Biochemist: The target is a DUF4469 domain-containing protein from Bacteroides.

Its sequence is: MIEIRKIEEVWGGVDIPEITGIYDPLSGLRDGTITSQAPIVVSGYNLNRYALENIRLCLVTHAKPEQVIDIRLVYRYSEGKVVVALPELKPGEYRPAVILKGDEKKVYVLPMRWVVRGRWRR

The starting minibinder is: SKQEEYLEMAEKVLKNAEKGKYSSDEIEFVLIFIKKQAKESKDPKIKKKFEEVIAKLERILKERSQ

The predicted pose of the binder on its target:
Amino acid sequence: MIEIRKIEEVWGGVDIPEITGIYDPLSGLRDGTITSQAPIVVSGYNLNRYALENIRLCLVTHAKPEQVIDIRLVYRYSEGKVVVALPELKPGEYRPAVILKGDEKKVYVLPMRWVVRGRWRR
Amino acid sequence: SKQEEYLEMAEKVLKNAEKGKYSSDEIEFVLIFIKKQAKESKDPKIKKKFEEVIAKLERILKERSQ
Repeated sequence: MIEIRKIEEVWGGVDIPEITGIYDPLSGLRDGTITSQAPIVVSGYNLNRYALENIRLCLVTHAKPEQVIDIRLVYRYSEGKVVVALPELKPGEYRPAVILKGDEKKVYVLPMRWVVRGRWRR
Repeated sequence: SKQEEYLEMAEKVLKNAEKGKYSSDEIEFVLIFIKKQAKESKDPKIKKKFEEVIAKLERILKERSQ
């Protein structure tokens, strides 16, 4: 059983990661649209607050029951920019999240809503 | 099909890359995706089209590195 928590609730509470933008290079959109299995470019502050080896980057489905989906491929991981390859995702809404190794029952979500569309149209 | 949708996206990415609208980093990230889709494609006509897009994107990267 997982416990969904806001990122602000992480113990220590200082220099909390903040996402300010997302870019989907496949669609060219910056509005939170993401493409299954494709890269995304995430902009923000303190994005590397936790050393990558100490965390699991993931997405949490908005629909219940919530499912945690690991992000396994990271191309860049810096204070202001993170680039990852998305796993296979069904159409729906997702929240970016992190799990701290050593306390893996807690999933800390960031206040973003990312959308995989059922059919891509431009 | 899903593969056809991805191919349409890949072909549009190539068109925009040829106009200079993507950085080399962005081309590299999208190539990883497109190569995966080509490898997983079971339709030989679609697979060939993915491979054509890949070759053209790689040519753009090579030309930028010279």

Structural biologist: Every structure and binding outcome here is a prediction from a modeled interface, not a measurement.

Biochemist: The first candidate is K19A/F29L/I32M. How does it compare with the start?

Structural biologist: Predicted binding is stronger. On binder helix 2, L29 keeps the phenylalanine's contacts with target P39, Y75 and V83, and M32 still rests against Y75. Target R76 loses both its contact with position 29 and its salt bridge to binder D25. Position 19, on helix 1, has no steady partner either way. Flexible aliphatic side chains may fit this hydrophobic patch better, though no single replacement can take the credit. All three enter the running best.

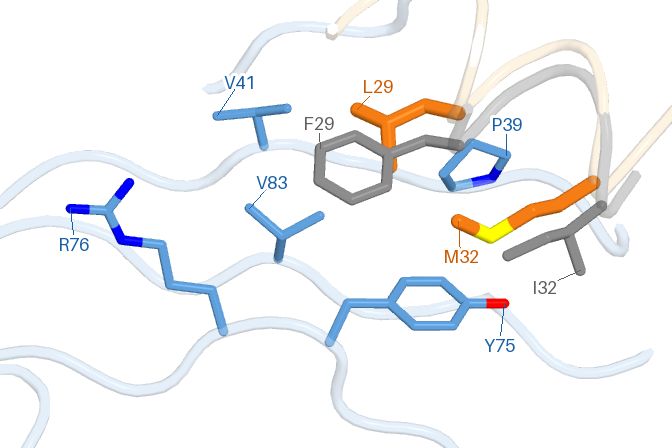
F29L/I32M near target P39, Y75, R76 and V83, with old side chains gray, new ones orange and target residues blue. Throughout, dashed lines are the polar contacts of just the one model drawn; the text counts only contacts that most of the models share.

Biochemist: What about F33V/K36T, further along helix 2?

Structural biologist: It is predicted to bind much more weakly. In the running best, F33 lies against target L26, Q37 and A38, and K36 meets target Q37. The candidate cannot be placed reliably, so its contacts are unknown. The shorter side chains may fail to reach that loop surface.

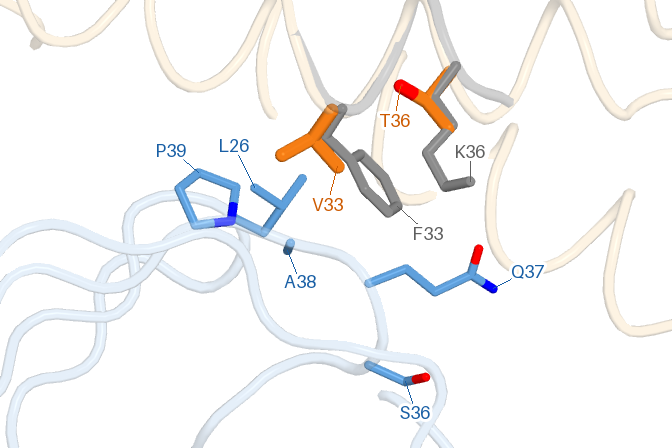
F33V/K36T laid onto the earlier design's pose, near target L26, Q37 and A38.

Biochemist: How does Y6I/Y22R fare?

Structural biologist: Predicted binding is weaker. On helix 1, binder Y6 hydrogen-bonds to the backbone of target S36, whereas isoleucine has no hydroxyl and finds no lasting contact. In the binder's loop, R22 keeps the bond to the target P25 backbone, and both R22 and binder E26 gain bonds to target Y23. Position 6 therefore seems the likelier cost.

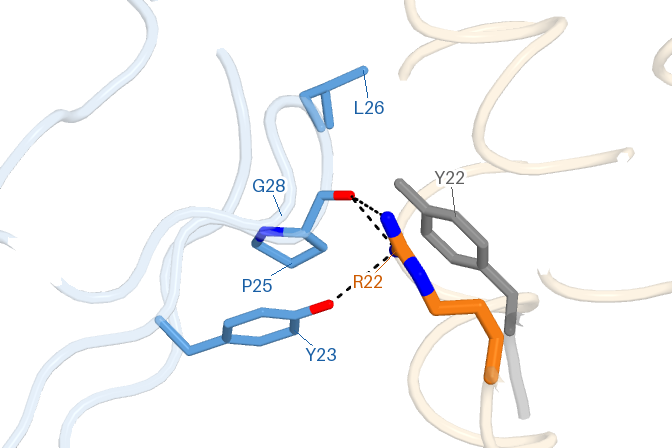
Y22R beside target Y23, P25 and L26.

Biochemist: And E26V/V30I, on helix 2?

Structural biologist: This candidate is predicted to bind far more weakly. Binder V26 touches target Y23 as the glutamate did, but I30 keeps only P25 of the valine's target partners, P25 and L26. Binder Y22 also loses its bond to the P25 backbone. The pair may disturb the fit along this loop, but I cannot separate their effects.

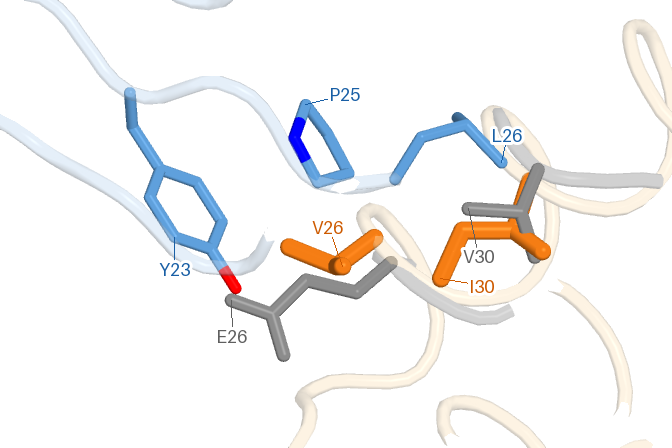
E26V/V30I with target Y23, P25 and L26.

Biochemist: What does V13A do alone?

Structural biologist: Predicted binding becomes much weaker. V13, on binder helix 1, sits against target L26. Alanine makes no steady contact, and binder M9 loses L26 too. Valine's branched side chain apparently supplies the bulk needed to enclose that leucine.

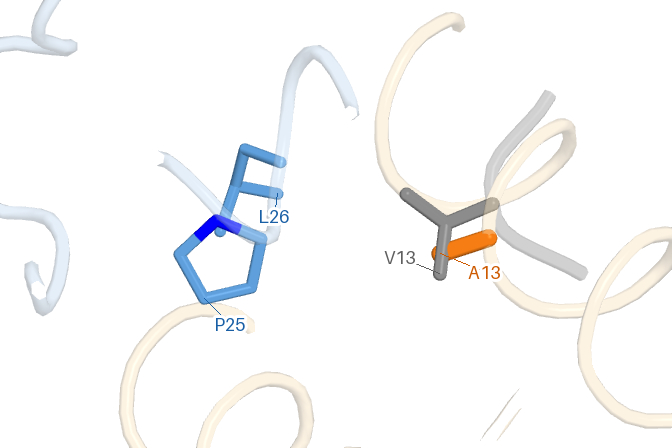
V13A facing target P25 and L26.

Biochemist: And Y22R by itself?

Structural biologist: That is predicted to bind more tightly, and it joins the running best. Arginine preserves the hydrogen bond to the target P25 backbone, while binder E26 gains one to target Y23. A long, flexible donor may let its neighbors settle more favorably. The comparison also identifies Y6I as the costly part of Y6I/Y22R.

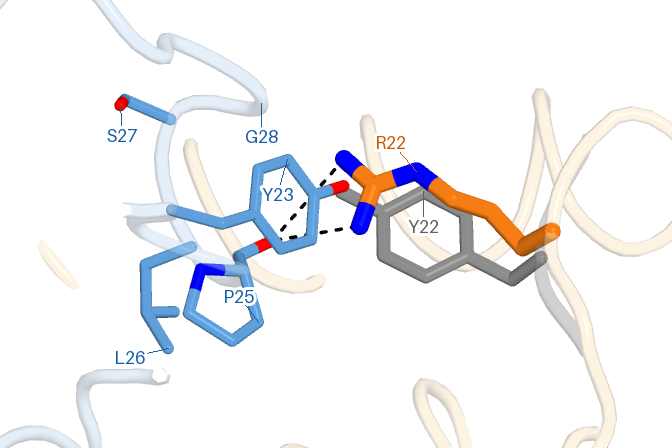
Y22R alongside target Y23, P25, L26 and S27.

Biochemist: What happens with E5F/M9L/F33W?

Structural biologist: Predicted binding is far weaker. On helix 1, F5 leans on target W120, which the glutamate only grazed. Binder M9 reached target L26, S27, T35 and W120, but L9 retains only L26. On helix 2, W33 keeps the phenylalanine's contacts and bonds to the target S36 backbone, while binder Y6 loses its bond there and binder K36 loses its bond to target Q37. The larger indole may displace Y6, although the other replacements could contribute.

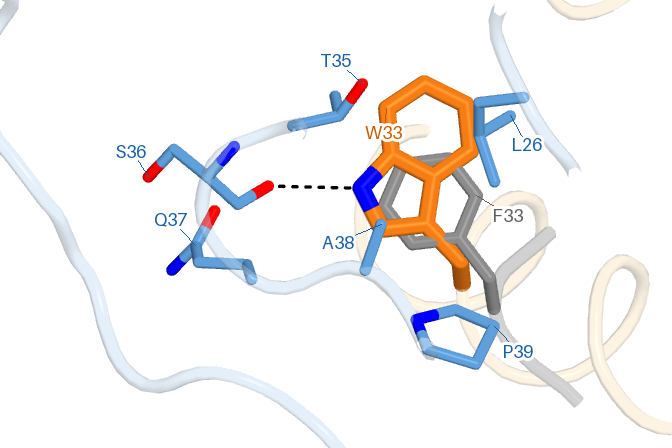
F33W among target L26, S36, Q37 and A38.

Biochemist: How about Q37F, at the binder's own position 37?

Structural biologist: Predicted binding is about the same. This helix 2 glutamine only brushed target Q37, and phenylalanine reaches target L26. Binder F33, however, gives up L26 for target Y75 and A85, and binder K36 loses its bond to target Q37. It looks like an exchange of contacts without net gain, and it is not kept.

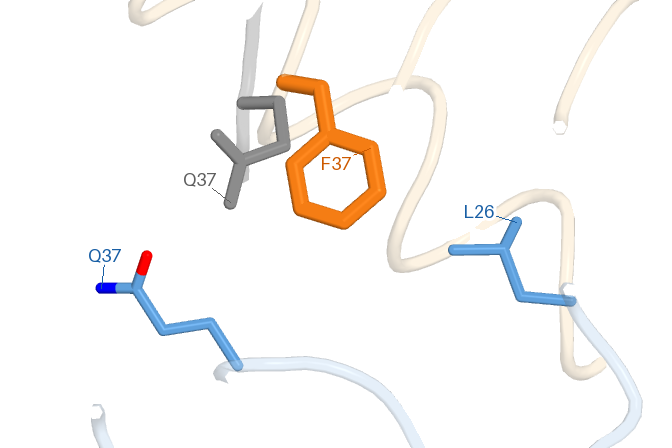
Binder Q37F near target L26 and Q37.

Biochemist: What comes of K12R/L31I?

Structural biologist: It is predicted to bind more tightly and becomes the running best. On helix 1, K12 touched target R122, and R12 reaches W120 as well. A flat guanidinium group can lie favorably against an indole, which may outweigh the nearby positive charge of R122 and the loss of binder K36's bond to target Q37. Position 31, on helix 2, has no steady target contact before or after, but an indirect contribution remains possible.

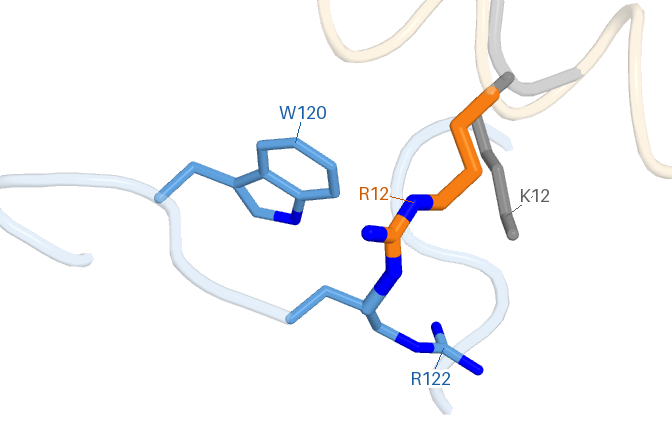
K12R beside target W120 and R122.

Biochemist: On that background, what does K2Q/E8F/F33H give?

Structural biologist: Much weaker predicted binding. On helix 1, Q2 gains a hydrogen bond to target Q37, and F8 meets target R121 where glutamate merely skimmed W120. Binder R12, though, loses W120 and R122. H33 keeps target L26, A38 and P39 and bonds to the Q37 backbone. Burying a more polar ring may cost more than that bond returns, but its effect is not isolated.

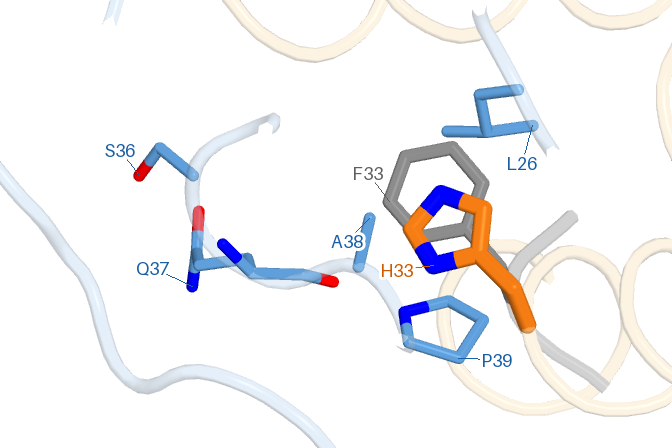
F33H with target L26, Q37, A38 and P39.

Biochemist: And E5D/E8F, both on helix 1?

Structural biologist: Predicted binding is essentially unchanged. The shorter D5 loses glutamate's bond to the target W120 backbone but touches W120 and R121, and F8 also meets R121. Salt bridges form from binder K2 to target E88 and from binder E4 to target R121, while binder R12 loses W120 and R122. Gains and losses seem to cancel, and the running best stays.

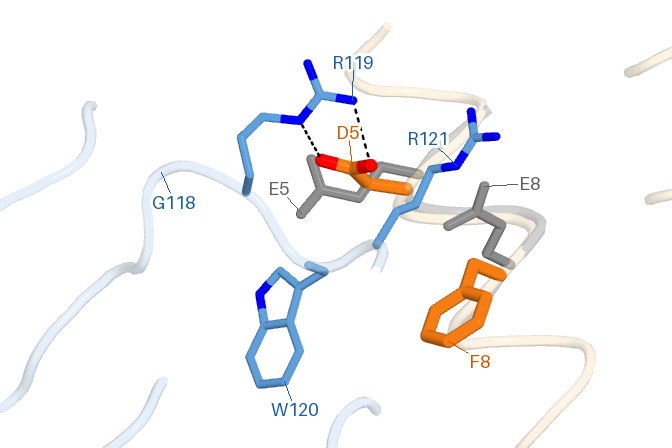
E5D/E8F near target R119, W120 and R121.

Biochemist: What about K2Q alone?

Structural biologist: It makes little difference to predicted binding and is not adopted. Neither side chain holds a target contact at this end of helix 1. Binder E5 loses its bond to target W120 and binder R12 loses target R122, suggesting those interactions are dispensable.

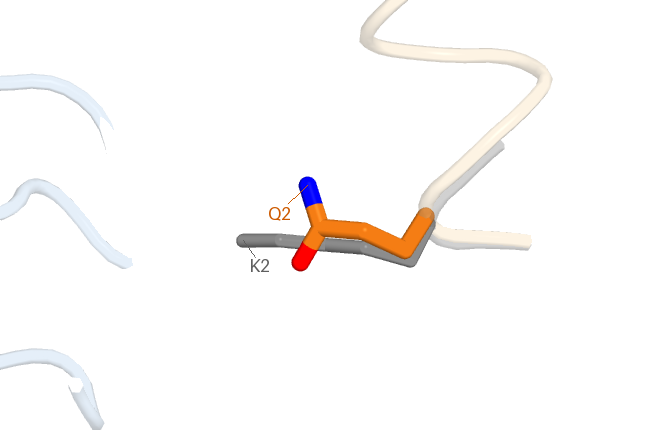
K2Q, with no target residue close enough to be drawn.

Biochemist: How does E5D/M9L/R59Q compare?

Structural biologist: It is predicted to bind about as tightly as the running best, which stands. L9 gives up target S27 and T35 but holds L26 and W120, perhaps the partners that matter most to a hydrophobic side chain. D5 touches W120 without the backbone bond, and position 59, on helix 3, has no steady partner either way. Binder K2 gains a salt bridge to target E88, while binder R12 loses W120.

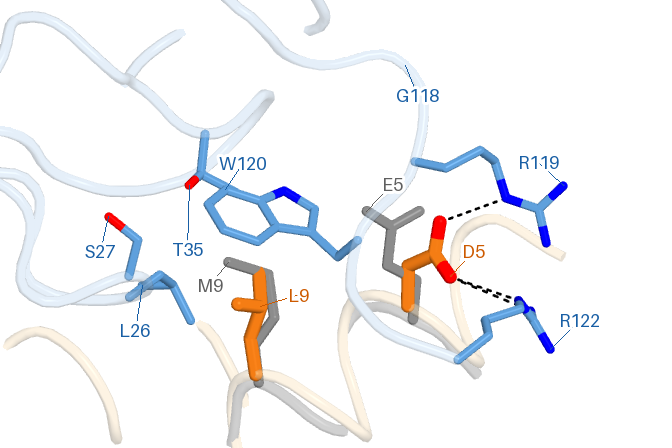
E5D/M9L with target L26, S27, T35 and W120.

Biochemist: What is the outcome for Y6T/R22Y?

Structural biologist: Predicted binding is far weaker. Binder Y6 had rested on target T35 and hydrogen-bonded to Q37 and the S36 backbone, while binder R22 bonded to the target P25 backbone. No dependable arrangement emerges for the candidate. It reverses a favorable replacement, and threonine is probably too short to put its hydroxyl where tyrosine does.

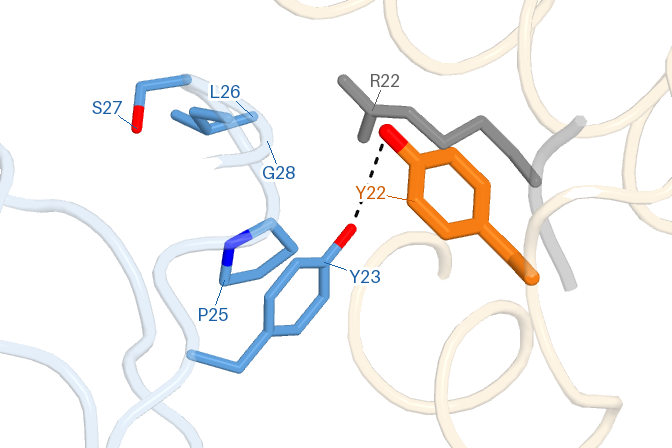
R22Y with target Y23, P25 and L26.

Biochemist: And K2Q/M9L?

Structural biologist: Predicted binding stays about level, and neither replacement is carried forward. Q2 has no steady partner, and L9 again keeps target L26 and W120 while losing S27 and T35. The losses elsewhere match those of K2Q alone, so leucine appears to be an adequate substitute for methionine here.

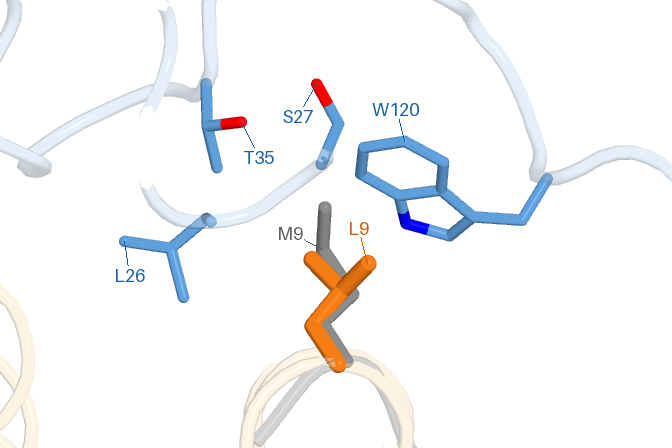
M9L among target L26, S27, T35 and W120.

Biochemist: What does V13A do in the current running best?

Structural biologist: Again, predicted binding is much weaker. Alanine only grazes target L26, where valine made firm contact. Binder E5 loses target W120, and binder E26 swaps its bond to target Y23 for a salt bridge with target R30. The same outcome on two backgrounds argues that hydrophobic bulk against L26 matters.

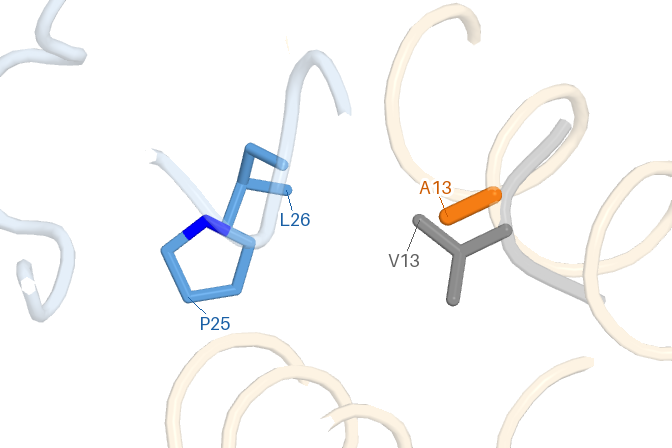
V13A next to target P25 and L26.

Biochemist: How about E5I/E8L/M9A, all on helix 1?

Structural biologist: That candidate is predicted to bind much more weakly. I5 touches target W120 but cannot make glutamate's hydrogen bond, and L8 loses even the glancing contact there. A9 retains W120 but loses target L26, S27 and T35, while binder R12 loses W120 and R122. Since leucine at position 9 can be tolerated and reaches L26, alanine's short reach is a plausible cause, though not an isolated one.

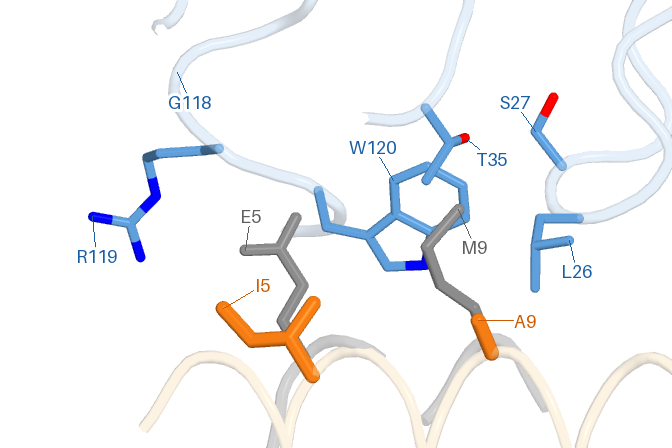
E5I/M9A near target L26, S27, T35 and W120.

Biochemist: And L29N/F33Y/E40K, on helix 2?

Structural biologist: Far weaker binding is predicted. Binder L29 had covered target P39, Y75 and V83, binder F33 had covered target L26, Q37, A38 and P39, and binder E40 had scarcely reached target Q37. The candidate's placement is too uncertain to assign contacts. An amide and a hydroxyl may be costly to bury on this largely nonpolar surface, and the charge reversal could also contribute.

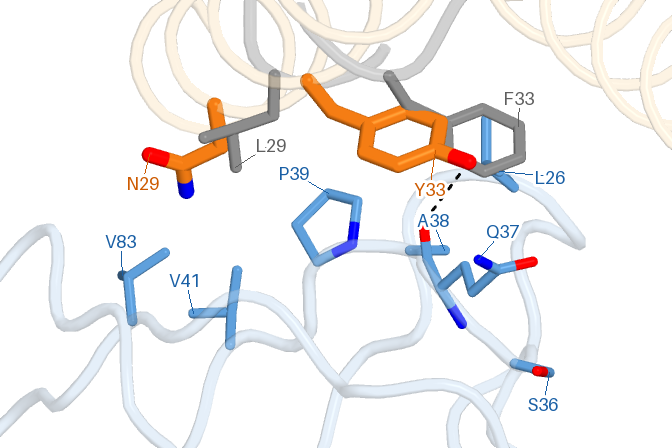
L29N/F33Y with target L26, A38, P39 and V83.

Biochemist: Which design is best overall?

Structural biologist: The one carrying K12R/K19A/Y22R/F29L/L31I/I32M. It is predicted to bind far more tightly than the start, and its interface is modeled with confidence.

Its sequence is: SKQEEYLEMAERVLKNAEAGKRSSDEIELVIMFIKKQAKESKDPKIKKKFEEVIAKLERILKERSQ

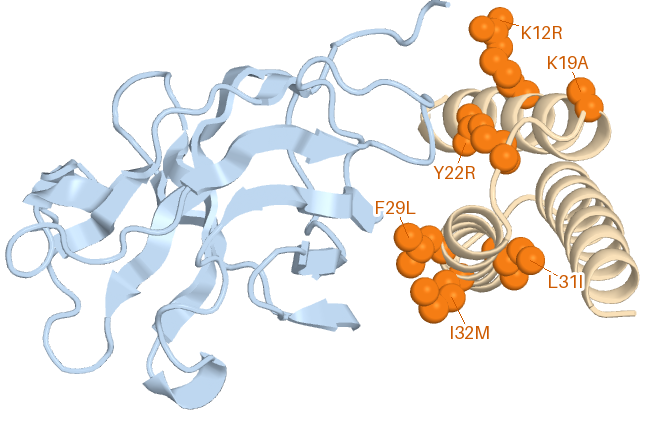
The whole final complex, with the target pale blue, the binder pale orange and side chains that differ from the start as orange spheres.

Biochemist: So what does this target want from a binder?

Structural biologist: The predictions favor close hydrophobic packing around target L26, supplied by the binder's valine at 13, methionine or leucine at 9, and phenylalanine at 33. Next to these, binder L29 covers target P39, Y75 and V83, binder M32 adds to Y75, and binder V30 meets target P25. Around that center, they favor tyrosine at 6 bonding to the target S36 backbone, arginine at 22 bonding to the target P25 backbone, glutamate at 26 bonding to target Y23, and probably arginine at 12 against target W120. Binder positions 2, 5, 8, 37 and 59 look more permissive.

The clearest things to avoid are alanine at 13 and giving up tyrosine at 6. Candidates with alanine at 9, asparagine at 29, E26V/V30I or any tested replacement of F33 are also predicted to bind much more weakly, though those changes always come with others. Extra contacts at the rim do not reliably help when they displace existing ones.